# Nanobody design review: the Preu3 carrier domain

Target, the carrier domain of non-reducing polyketide synthase Preu3 from Preussia isomera: VDYLAQVKALLHKVSDVPIDTIQKDSTLDDLGIDSLMVMEVQTEVHSEFQLTIPNKDWATLETPGKLAEYLAKTL

Starting nanobody: QVQLQESGGGLVEAGGSLRLSCLGSGLISILSKLGWFRQAPGKEREFVASINRSSGSTNYADSVKGRFTISRDNAKNTVYLQMSSLKPEDTAVYYCAGGGPGVPIVWGQGTQVTVSS

This is the structural model for those sequences.
């Protein structure tokens, strides 16, 4: 499963940032992903994958690439 | 110092409609996006809908798309959630939330929506 593509699609859905501009190592801050958008992402990940990412793990997932790796390791 | 207060919750029969309101007060200009989340008993809080304050761009959870409409009235500092074709699984406490660059999420107190069959 291509989790990076799924993460980019989710981030696009939440933020309207064009998918073409979302790089695996872009920080969420640089993409303009605000606090509400982060919460939207967390709840969508739970809904889509039945996964609640603990706050301690979430703090390290500051790029699309890191989130995709986390999903690949965990799912 | 921003506050959000929900209203409009209640008991409604399946297939019915209900309109929730979220009134913002204080320094609401720091919020770039507002939205609705819900939490049913024994479940995690889930996203329902969001709206960008300036552009009006909206986003919806798949489970409510086509049935719920989020809107805003900037003159009244109010965001609405129009709920139609309600189902028992829509029963939850609905929370208004707001966020922005460098702003921690602001949550309302929640309003109960109960959909009976």

The site combines a hydrophobic patch (target L36, M37 and M39) with acidic residues (target D16, D34 and E40). The binder starts with F37, I105 and W107 against the patch, and K33, S50 and N59 engaging target E40. Numbering runs sequentially along each chain, not by an antibody scheme. All structures and binding outcomes here are computed, not measured in a laboratory.

## 1. I105Y

Next to the starting design, the I105Y variant is predicted to bind worse. In CDR3, I105 rests against target L36 and M39. With tyrosine the model finds no reliable pose, perhaps because the ring is too bulky.

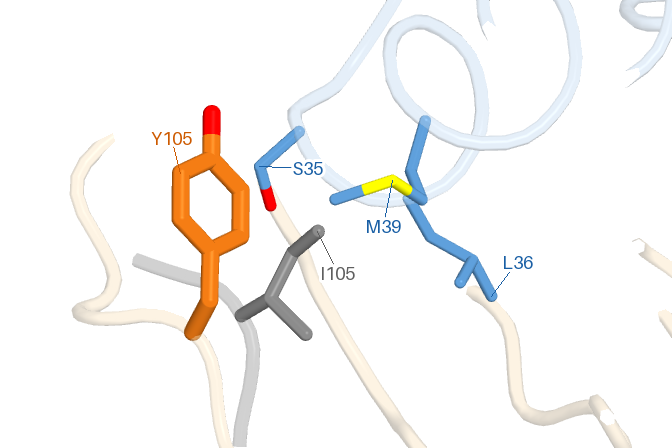
I105Y beside target S35, L36 and M39, with the old side chain gray, the new one orange and target residues blue. Only one of the repeated predictions is pictured each time, with dashes for its possible hydrogen bonds; the text goes by what most predictions agree on, which may be fewer bonds.

## 2. G98I

If G98I is introduced, the predicted verdict is impairment. G98 in CDR3 only grazes target L36, and the variant has no dependable placement. A branched side chain may crowd the loop as it stands.

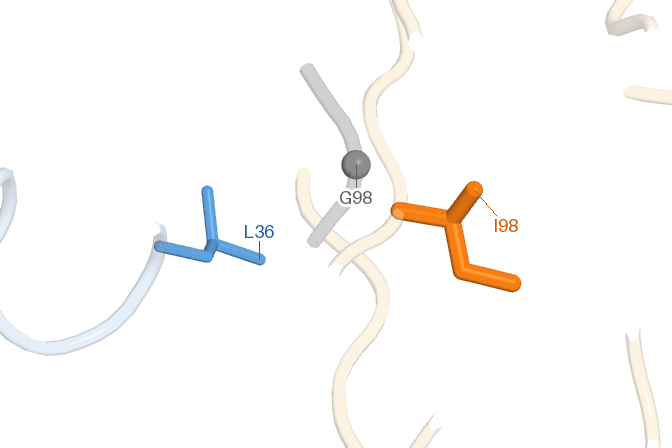
G98I near target L36.

## 3. G98I + I105N

With G98I + I105N, predicted binding comes out far stronger than for the running best. I98 merely brushes target L36, while N105 keeps its predecessor's L36 contact and hydrogen-bonds to target D34 and S35.

The pose shifts. Binder R45 meets target M39, and binder N59 and D62 hydrogen-bond to target E44 and S47, respectively. Binder S32 loses its bond to target D34, and K33 leaves target L36 and M37. Since G98I alone scores as a setback, I105N makes the difference in this background, plausibly by matching the patch's polar edge. Both replacements carry forward.

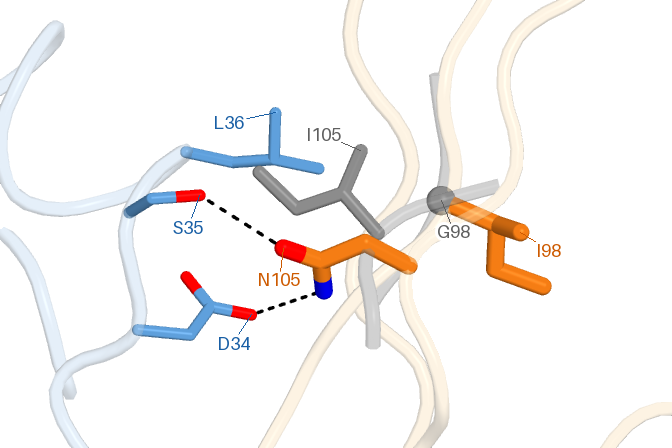
G98I + I105N with target D34, S35 and L36.

## 4. K33F + G99V

The modelled interaction of the K33F + G99V variant loses much strength against the running best. K33 in CDR1 forms a salt bridge with target E40 and a hydrogen bond to the target V14 backbone, both impossible for a phenyl ring. G99 in CDR3 skims target D34 and L36, where valine may lack room. No credible pose emerges, and either replacement could be responsible.

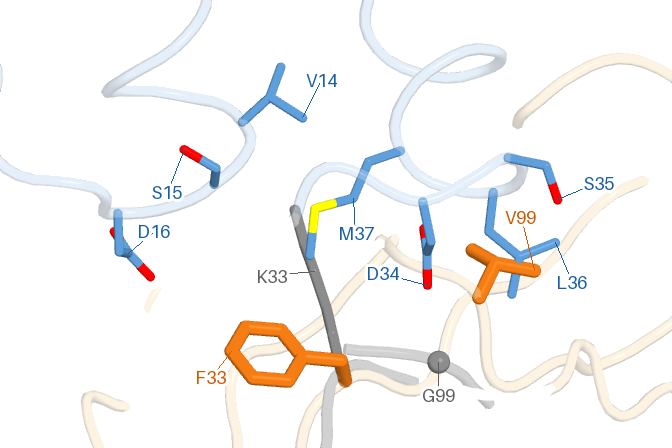
K33F + G99V near target V14, D34, L36 and M37.

## 5. N52D + P101E

Next to the running best, N52D + P101E is predicted to bind far worse. N52 in CDR2 hydrogen-bonds to target D16, and P101 in CDR3 lightly touches target G32 and M37. The variant's placement is uncertain. Adding negative charge against an acidic site plausibly causes repulsion.

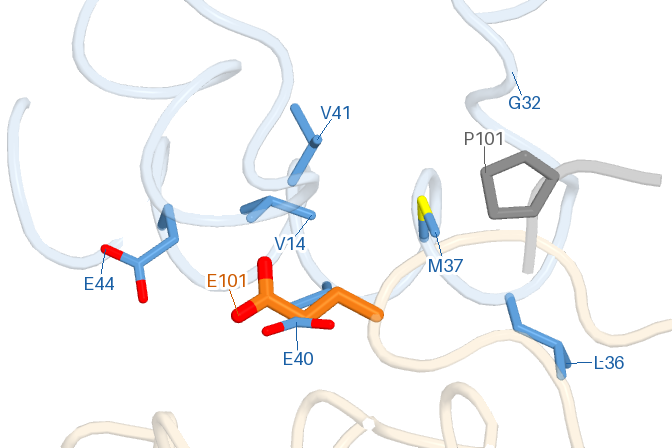
P101E with target G32, M37 and E40.

## 6. N59L + I98L

If N59L + I98L is introduced, binding is expected to suffer. In CDR2, N59 hydrogen-bonds to target E40 and E44, whereas leucine only leans against them and target K13 and V14. Covering carboxylates without a polar partner may be costly. Position 98 keeps its marginal contact with target L36.

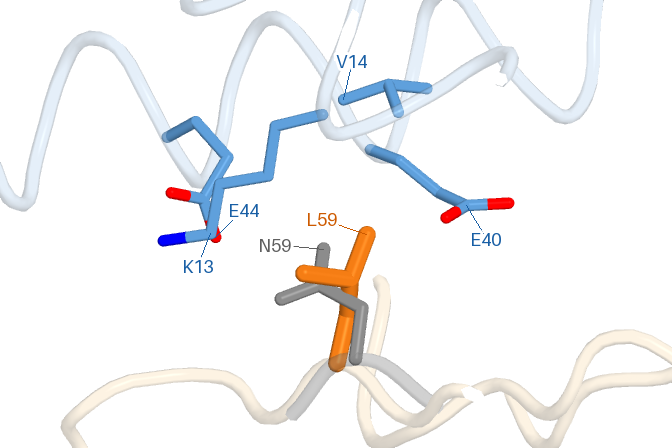
N59L among target K13, V14, E40 and E44.

## 7. S50L + G100H

With S50L + G100H, computed binding comes out far weaker than for the running best, and the pose is unresolved. Leucine cannot reproduce the hydrogen bond from S50 in CDR2 to target E40. G100 in CDR3 bonds to target D34 through its backbone, an arrangement a side chain might disturb.

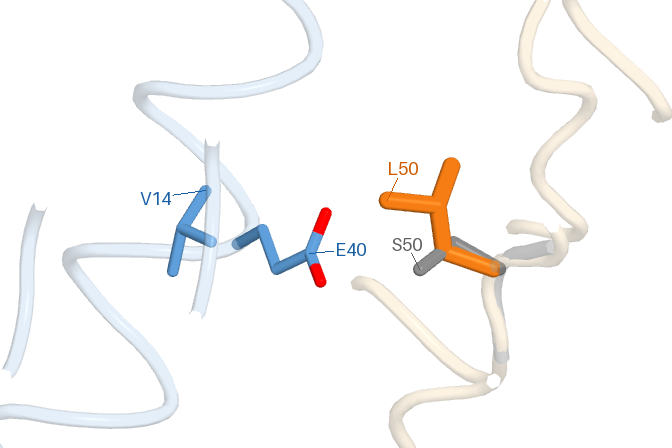
S50L near target V14 and E40.

## 8. I98S + P101R

The I98S + P101R variant loses predicted strength against the running best. S98 still grazes target L36, but R101 trades proline's light contact with target G32 and M37 for no lasting partner. Binder K33 regains target M37. The contacts explain little, though losing proline and isoleucine might loosen CDR3.

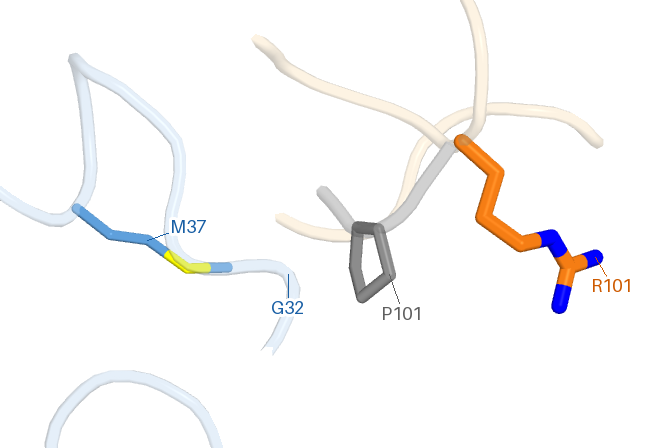
P101R near target G32 and M37.

## 9. K33I + G100R

Next to the running best, K33I + G100R binds far worse in the model, with no trustworthy pose. Isoleucine gives up lysine's links to target V14 and E40. Arginine might seem suited to target D34, but the existing bond comes from the G100 backbone and may depend on glycine's flexibility.

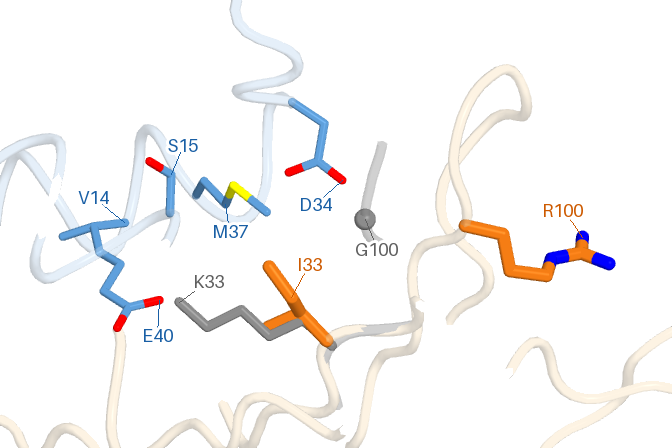
K33I + G100R with target V14, D34 and E40.

## 10. G100D + N105H

If G100D + N105H is introduced, the predicted verdict is severe impairment. Both positions hydrogen-bond to target D34 beforehand, and no convincing complex remains. Aspartate brings like charge toward that residue, while histidine may not fit where asparagine meets target S35 and L36.

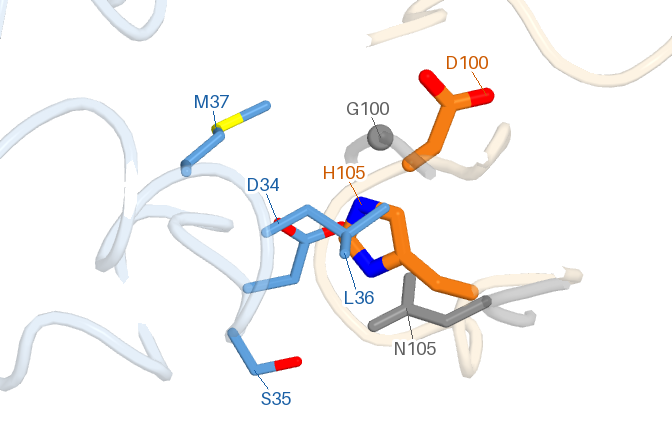
G100D + N105H beside target D34, S35 and L36.

## 11. R53W

With R53W, predicted binding comes out stronger than for the running best. Neither arginine nor tryptophan at this CDR2 position makes persistent contact with the target, so the contacts do not explain the gain. R53W carries forward.

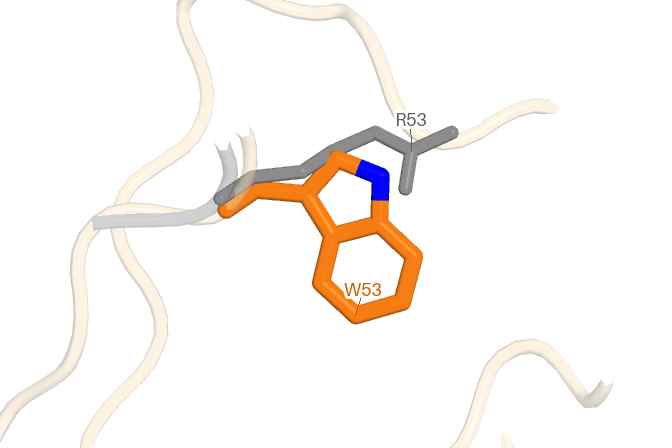
R53W, with no target residue close enough to be drawn.

## 12. N52I + I98R

The modelled interaction of N52I + I98R loses strength against the running best. I52 lies against target D16 in place of asparagine's hydrogen bond, possibly shielding the charge without compensation. R98 only brushes target L36, as isoleucine does, and brings a charge near that hydrophobic residue.

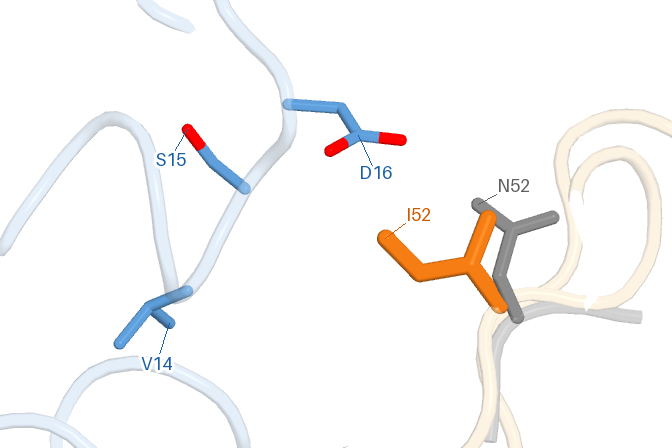
N52I near target V14, S15 and D16.

## 13. P101L + N105V

Next to the running best, P101L + N105V is predicted to bind about equally well. L101 makes fuller contact with target G32. V105 sits against target D34 and L36 without asparagine's hydrogen bonds, and binder K65 moves away from the like charge of target K13. These changes may offset each other, suggesting that the bonds at 105 are replaceable. The running best stands.

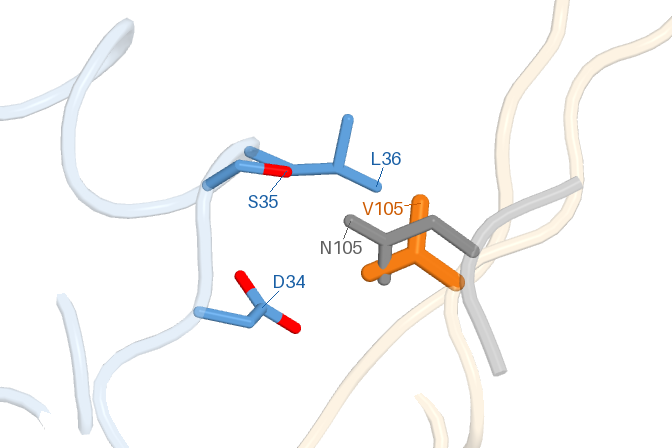
N105V with target D34, S35 and L36.

## 14. N59D + N105L

If N59D + N105L is introduced, the model predicts a large impairment and cannot settle on a pose. N59 now hydrogen-bonds to target E40 and the target K13 backbone, so aspartate would face a like charge and lack a donor. Leucine forfeits the bonds from N105 to target D34 and S35, and is bulkier than valine.

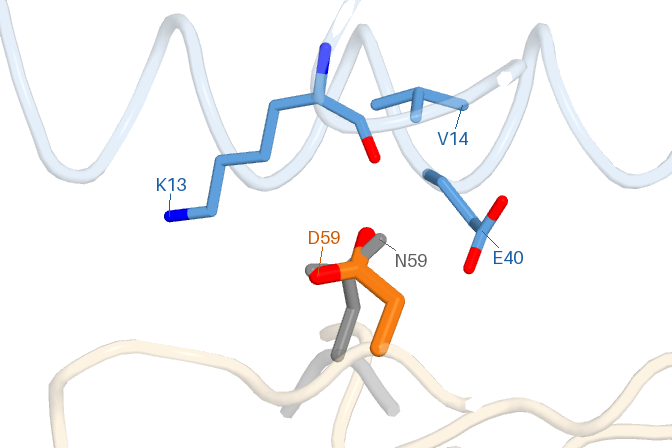
N59D near target K13, V14 and E40.

## 15. A97V + G100S

With A97V + G100S, computed binding comes out far weaker than for the running best, without a reliable pose. A97 in CDR3 nestles against target L36, while the G100 backbone bonds to target D34. Both replacements are modest enlargements, suggesting tight spacing or backbone constraints at one or both positions.

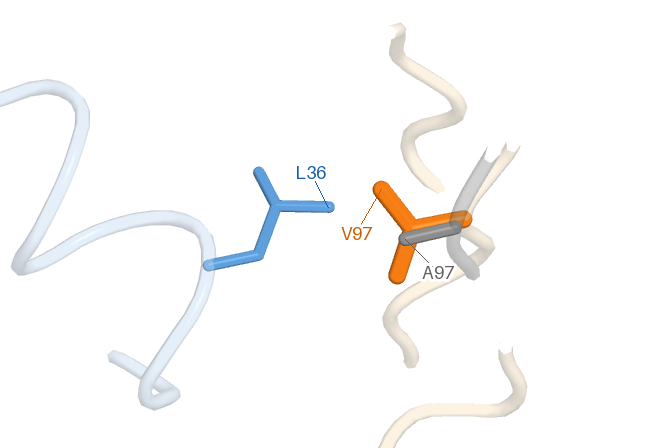
A97V beside target L36.

## 16. N52W + N59G

The N52W + N59G variant gains predicted strength over the running best. W52 exchanges the hydrogen bond to target D16 for contact with target S15 and M37. G59 gives up the bonds to target K13 and E40, only grazing the latter. The broad indole surface may outweigh these losses, though neither replacement is tested alone. Both carry forward.

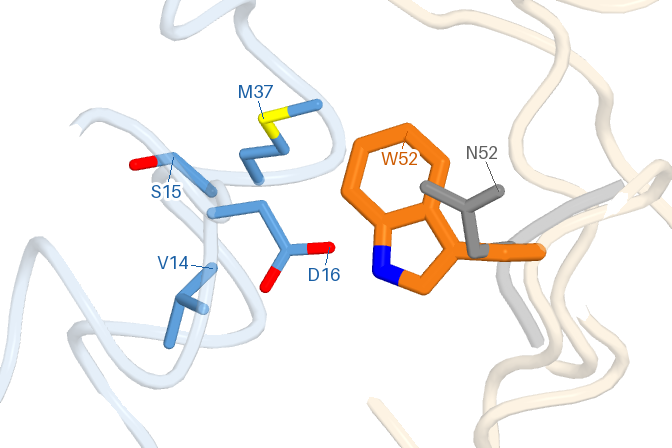
N52W with target V14, S15, D16 and M37.

## The overall best design

Candidate 16 carries N52W + R53W + N59G + G98I + I105N. It is predicted to bind far better than the start, with a confidently modelled interface.

Final sequence: QVQLQESGGGLVEAGGSLRLSCLGSGLISILSKLGWFRQAPGKEREFVASIWWSSGSTGYADSVKGRFTISRDNAKNTVYLQMSSLKPEDTAVYYCAIGGPGVPNVWGQGTQVTVSS

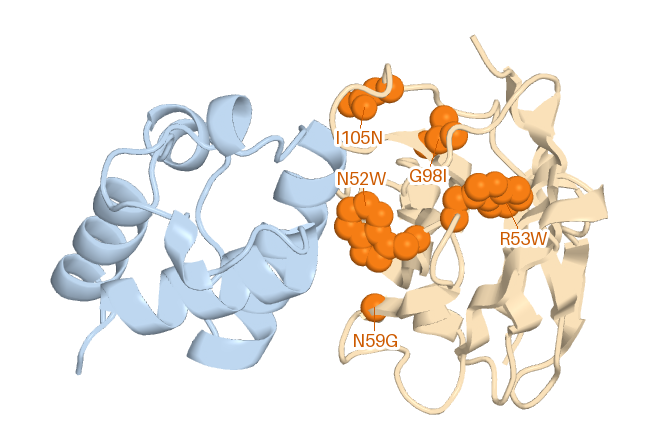
The final complex, with the target pale blue, the binder pale orange and side chains that differ from the start as orange spheres.

## What this target wants

The predictions favor hydrophobic cover for target L36 and M39, supplied by binder F37, W107 and a small A97, with binder F47 against target E40 and T43. Around this core, they favor polar partners: binder K33 and S50 for target E40, and the G100 backbone for target D34. Every candidate replacing K33, S50 or G100 fares far worse in the model, although each also carries another replacement.

At binder position 105, the predictions favor a compact residue: asparagine alongside I98, or valine when paired with L101. In CDR2 they favor W52 together with G59, and W53 for reasons the contacts leave open. They disfavor new acidic residues facing this acidic site, rings at 105, and enlargement of binder A97, G99 or G100, with the caveat that most of this evidence comes from paired replacements.